Mutating a minibinder against a cupin barrel protein

The target is a Cupin 2 conserved barrel domain-containing protein from Acidobacteriota.

Target sequence: MERVAKEILKDVALEETAPKPRAHKNPVDHWAPAVLLERAAYLRKMAKLGDGSASEVLKEYPQHCAMLSFRSRSGEAEVHEKWADLFVVLAGTATLITGGVVAEARIVAPGETRGTAIESGTRQTLRAGELTHVPAGTPHQILLAGENTITCLVMKVQEMQ

Starting binder: SPFEFLKHLGPYRIDPETLARILKKLFKSEKLRRKGIKEYVKGQNFLKKEALEYAMKVLKYLQ

In silico complex, binder last:
Amino acid sequence: MERVAKEILKDVALEETAPKPRAHKNPVDHWAPAVLLERAAYLRKMAKLGDGSASEVLKEYPQHCAMLSFRSRSGEAEVHEKWADLFVVLAGTATLITGGVVAEARIVAPGETRGTAIESGTRQTLRAGELTHVPAGTPHQILLAGENTITCLVMKVQEMQ
Amino acid sequence: SPFEFLKHLGPYRIDPETLARILKKLFKSEKLRRKGIKEYVKGQNFLKKEALEYAMKVLKYLQ
């Protein structure tokens, strides 16, 4: 896989390191609600190009990242072995299913499982403003009814072993 | 063209799984999907190590 990626990128001009900053600083990142809403509208467009969902990384940090996620269609069942999800609903509503057993489970990347459904999980309605924490290794699935959509701010946090 | 479109996605980095889904919809051939990765990376501000890691993740989701 690395060899193929190197071949893809061999003719792309890429810096090896960032330009050195004038002083070592860890800046505070800030996103106003209007910025997040504008990004959600962009993700809605990207979701239409794919399968009805789209996510982007707002900022990556050493052991966590901030992401924005949009869905207009129900997702697959997901398991992230190395990452907890801490997410806030910014707009819309959905049903969250957690736990249970992932149907037709398949590994799509190291530590990443997908499936068609969750059986015997716990159901909870998600509404704007609500915060949810899904521990690493916990199956979860977002289901949408009708023409509902959901936008979430997602903090992915690496769990130490 | 689809490659020019991919080059101008941003300013935030689209999730590798999302990019893979878009590439699968845009292109039927693996050769064109790999060119799509290249064009997306060219349009972003990746460091060499970051671009390599990102491309590897997208390739995994394309399999």

All structures and effects here were computed, by comparing predicted interfaces, and none was measured.

F5M/Y12F/L59I scored below the parent sequence, at this point the starting binder. Binder Y12 had lain against target R39, E56, V57 and L58 and hydrogen-bonded to W31. Phenylalanine, lacking the hydroxyl, lost that bond and the V57 contact. Binder M5 kept target L49 but lost M46, while I59 kept leucine's partners, so positions 5 and 12 seemed the likelier causes.

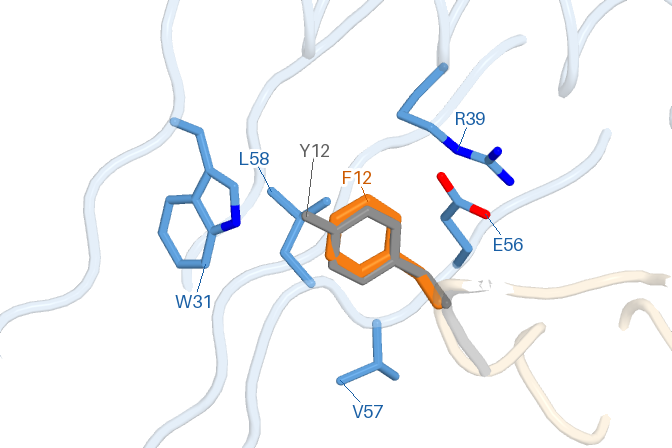
Binder Y12F beside target W31, R39 and E56 to L58, with the old side chain gray, the new one orange and target residues blue. Only one of the repeated predictions is pictured each time, with dashes for its possible hydrogen bonds; the text goes by what most predictions agree on, which may be fewer bonds.

Y12G/R21K scored far below the parent, with no reliable placement on the target. Glycine removed the whole ring from that loop position. Lysine kept the charge with which binder R21, in helix 2, had paired with target D51, making it the milder change chemically.

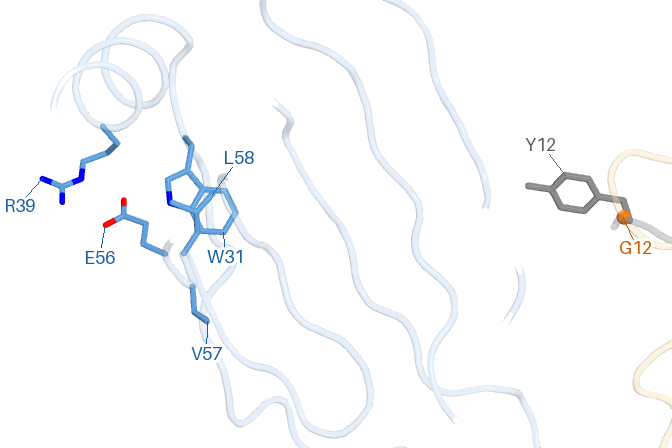
Binder Y12G with target W31, R39 and E56 to L58.

K42I/L52M/A55Q also fell far below, and its binding mode was uncertain. Binder K42 had touched target V12, and in helix 4, L52 had rested against target E2, A5 and K6. Binder A55 had only grazed target A5 and L9, where glutamine may have been too large.

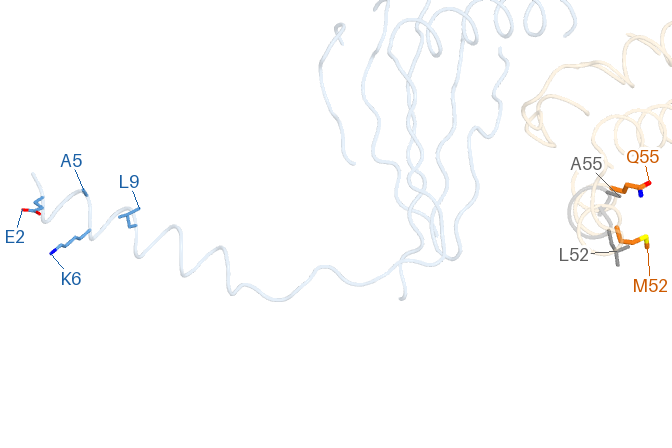
Binder L52M/A55Q with target E2, A5, K6 and L9.

T18K/L47T/K57E landed far below the parent, without a dependable pose. Binder T18 had touched target A54 and hydrogen-bonded to the S55 backbone, a short-range arrangement that a long lysine would struggle to copy. Binder L47 had covered target E15, T17 and A18, while K57 had no consistent partner.

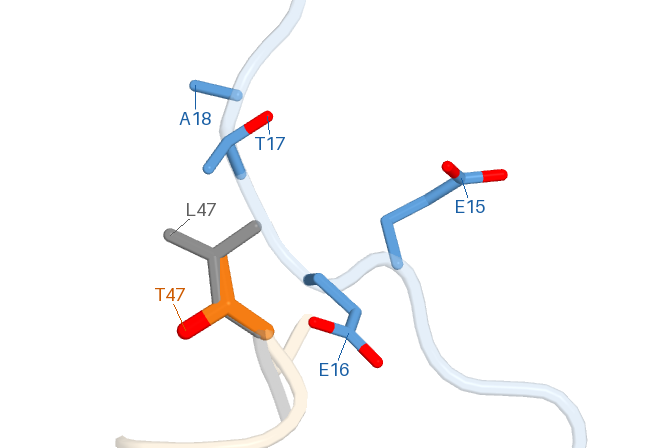
Binder L47T, overlaid on the earlier pose, with target E15 to A18.

R21K/L26Q/L47T scored far above the parent sequence and replaced it. Binder L26 had made no lasting contact, but glutamine's amide hydrogen-bonded to the backbone of target L49, and binder K25 gained a bond to the target K48 backbone. Binder K21 kept the D51 salt bridge without arginine's bond to S53, and T47 kept target T17 and A18. The new backbone bonds plausibly outweighed the losses, which included contacts with target M46 and Y42, though no mutation was isolated. This also cast suspicion on the mutations that had accompanied R21K and L47T earlier.

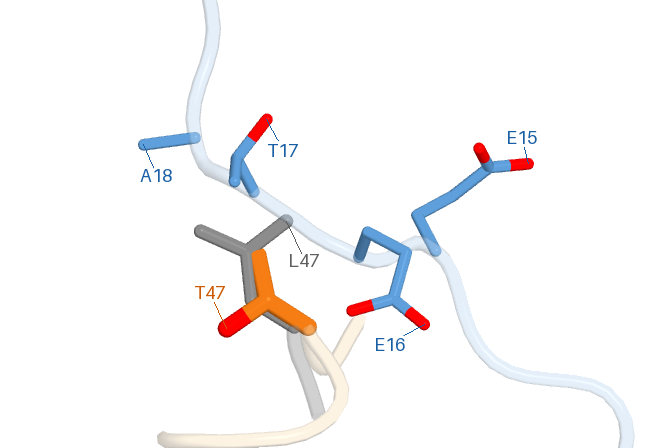
Binder L47T with target E15 to A18.

E17D/I22G scored far below this new parent and could not be placed with confidence. Binder I22 had sat against the hydrophobic target residues M46 and L49; glycine offers them no side chain and tends to destabilize helices. Aspartate may also have been too short for binder E17's salt bridge to target R114.

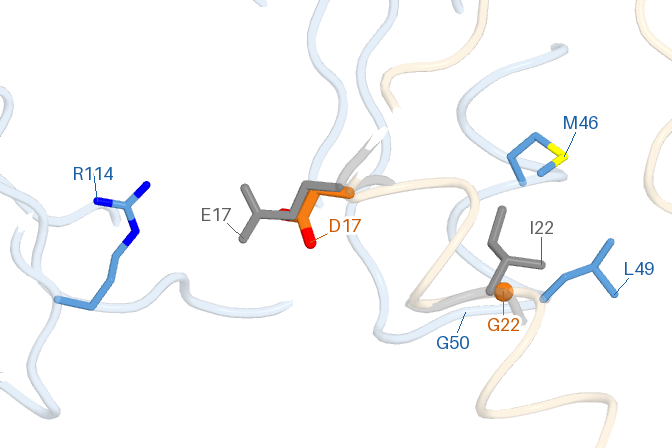
Binder E17D/I22G with target M46, L49, G50 and R114.

Y12W/I22W ended far below as well, with no trustworthy complex. Both binder positions already touched the target, at R39 and the E56 to L58 strand for Y12 and at M46 and L49 for I22, so there may have been no room for tryptophan.

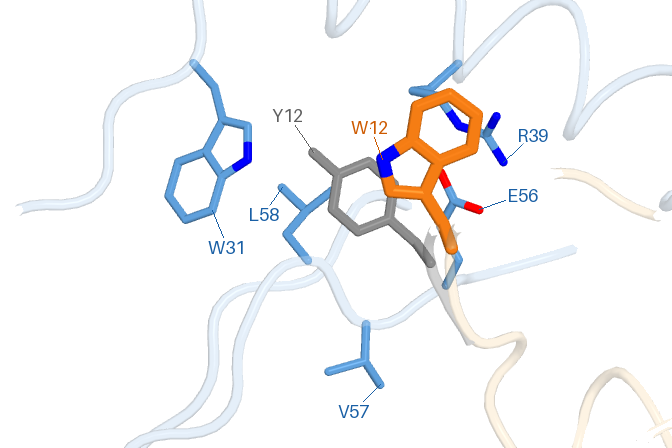
Binder Y12W, overlaid on the earlier pose, with target W31, R39 and E56 to L58.

For K25E/R34M/K38R the score was far below the parent's and the pose unresolved. Binder K25 had donated hydrogen bonds to the backbone of target K48 and G50, which a glutamate side chain cannot normally do. In helix 3, binder R34 had touched target V4 and I8, and K38 had paired with D11 through a charge that arginine preserved.

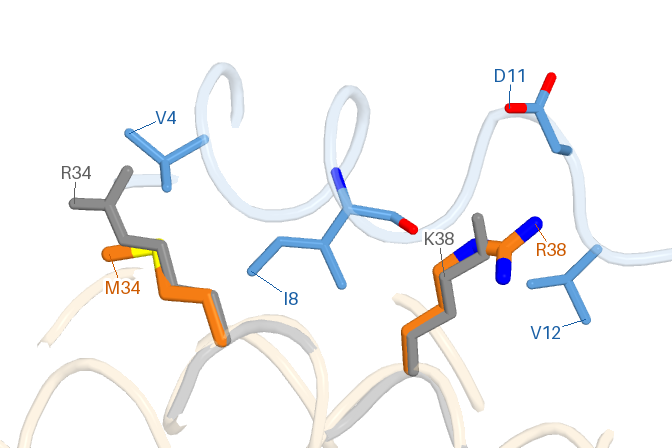
Binder R34M/K38R, overlaid on the earlier pose, with target V4, I8, D11 and V12.

E17D/I22E/L52M came in far below, again with no settled placement. Binder position 22 now offered a charge to hydrophobic target M46 and L49, probably a poor match. The other two mutations had each appeared in a low-scoring variant already, so the blame could not be divided.

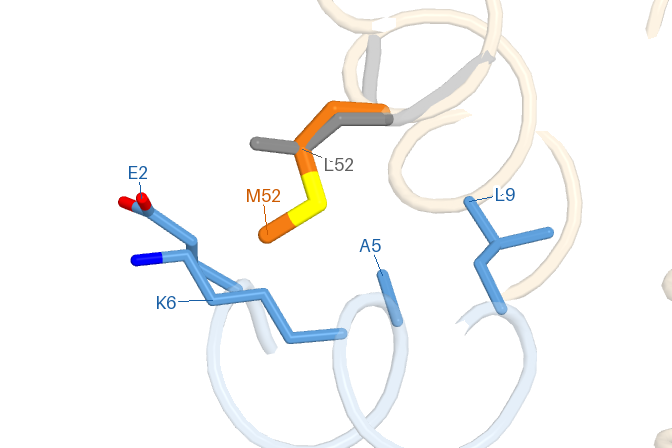
Binder L52M, overlaid on the earlier pose, with target E2, A5, K6 and L9.

G10Y/R34I/L59F scored far below the parent and gave no credible pose. Binder G10 had just brushed target R39, and tyrosine may have crowded or stiffened that loop. Binder R34 and L59 had both met target V4 and I8, so that helical face was reshaped from two directions at once.

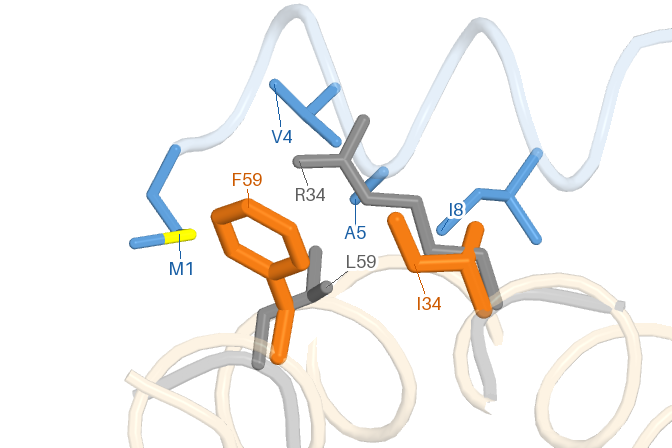
Binder R34I/L59F, overlaid on the earlier pose, with target M1, V4, A5 and I8.

I14L/K25L dropped far below, leaving the docking uncertain. Binder I14 had touched target Y42, and leucine changed only its branching. At position 25, leucine had no donor to replace lysine's bonds to the target backbone, the more obvious chemical loss.

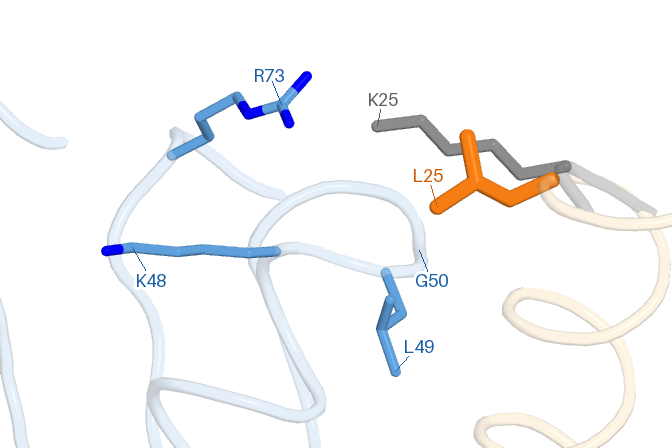
Binder K25L, overlaid on the earlier pose, with target K48, L49, G50 and R73.

K21R/K25Y/Y61F scored far below the parent, with no firm pose either. Binder R21 had paired with target D51 in the starting design, and F61 retained the ring that had met target V108 and A109. That left the loss of binder K25's flexible, charged side chain as the leading suspect.

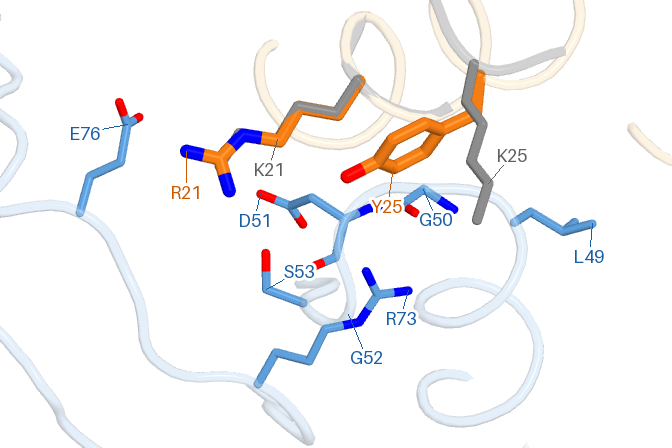
Binder K21R/K25Y, overlaid on the earlier pose, with target L49 to S53, R73 and E76.

G10W/V41F was far below the parent too. Binder F41 still touched target L9, as valine had, and W10 found no stable partner. Nearby binder Y12 lost target W31, E56 and V57 and met Y42 and M46 instead, suggesting that the added bulk had displaced the loop.

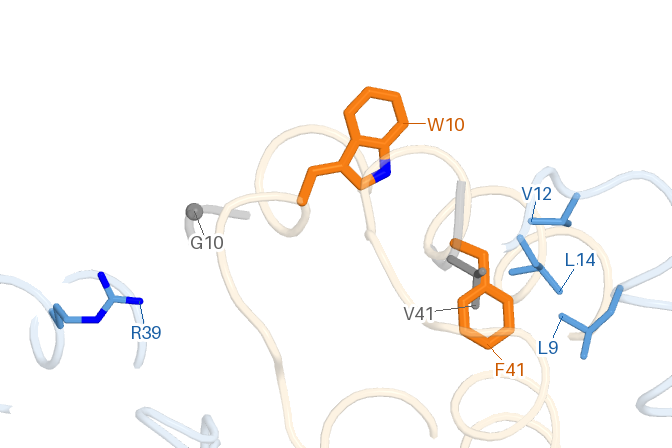
Binder G10W/V41F with target L9, V12, L14 and R39.

K25Y/A55S scored far below and had no convincing placement. Binder K25's backbone-binding amine was again gone, but serine also put a polar group where binder A55 faced target A5 and L9. Either could have mattered.

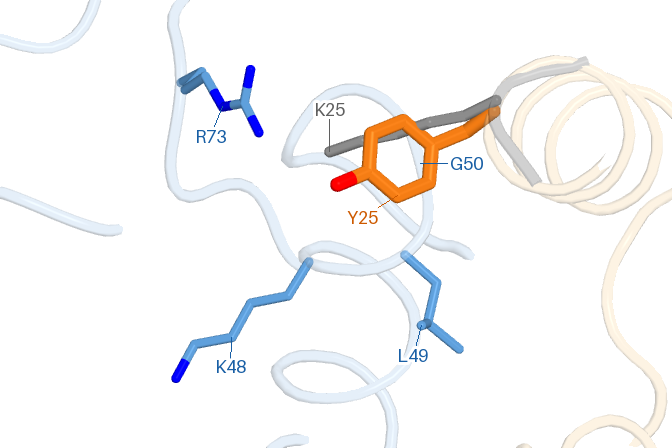
Binder K25Y, overlaid on the earlier pose, with target K48, L49, G50 and R73.

P11Y/E17K/T18K fell far below the parent, and the binder shifted on the target. Where proline had skimmed target R39, binder Y11 reached V57, C65, M67 and K156 and hydrogen-bonded to E60. Binder K18 left target A54 and S55 to pair with D51. These gains apparently did not make up for the charge reversal at binder position 17, which lost the R114 salt bridge, or for Y12 leaving target W31, R39 and E56.

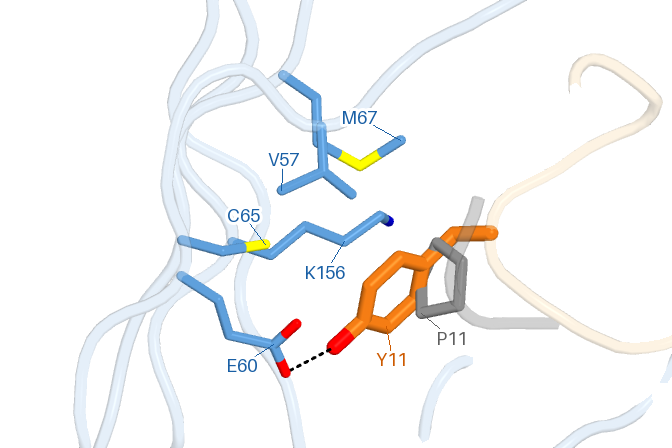
Binder P11Y, with the old binder overlaid on the new pose, beside target V57, E60, C65, M67 and K156.

Q26I/L52I scored below the parent. Isoleucine at binder position 26 could not hydrogen-bond to the target L49 backbone and hardly reached that residue. Binder I52 kept target K6 but lost E2 and A5, perhaps because it branches closer to the backbone than leucine.

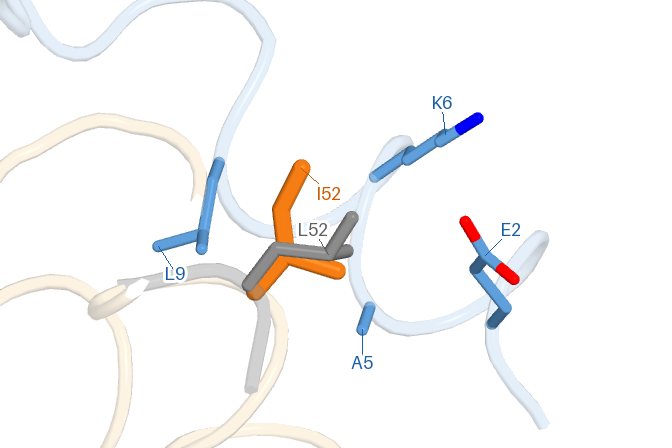
Binder L52I with target E2, A5, K6 and L9.

L59Q/K60W scored above the parent sequence and was carried forward. Binder Q59 kept target M1, V4 and I8 but lost A5. Binder W60 kept lysine's contacts with target M1 and P110 and added A109, while binder A55 settled against target A5 and L9. A broad ring on that nonpolar patch is a plausible explanation, though neither mutation was tested alone.

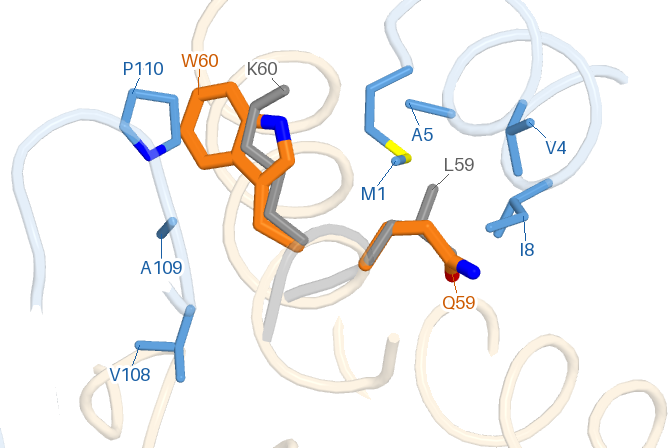
Binder L59Q/K60W with target M1, V4, A5, I8 and V108 to P110.

The best design overall was therefore R21K/L26Q/L47T/L59Q/K60W, which scored far above the starting binder and had a confidently predicted interface.

Final binder: SPFEFLKHLGPYRIDPETLAKILKKQFKSEKLRRKGIKEYVKGQNFTKKEALEYAMKVQWYLQ

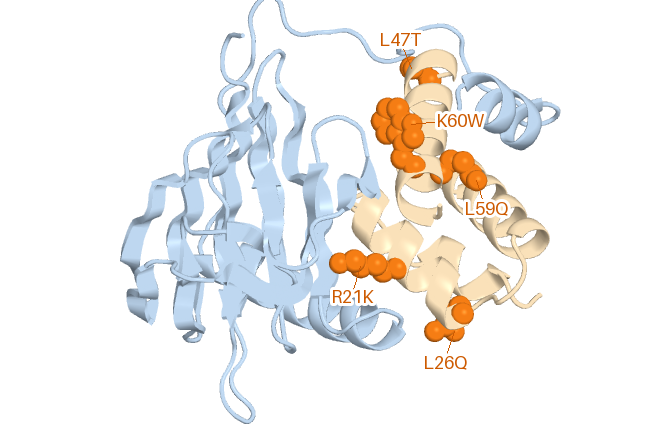
The final complex, with the target pale blue, the binder pale orange and the mutated side chains as orange spheres.

The predictions favored a binder that covered two regions of this target, although grouped mutations leave each individual preference an inference. In the first, binder Y12 lay against target R39 and E56 to L58, though its W31 bond was absent from the final model, and the backbones of binder R13 and D15 paired with target V57 and S55. Helix 2 did best with E17 for target R114, a small T18 at A54 and S55, a positive residue at 21 for D51, hydrophobic I22 on L49, and the donors K25 and Q26 for the backbone of target K48 to G50.

In the second, along the target's N-terminal helix and the following loop, the favored binder had K38 and K48 opposite target D11 and E16, leucine at 52, alanine at 55, and aromatic W60 and Y61 against target V108 to P110. Polar residues were accepted at binder positions 47 and 59. The predictions argued against bulk at binder position 10, resizing Y12, making position 22 tiny, huge or charged, and replacing K25 or Q26.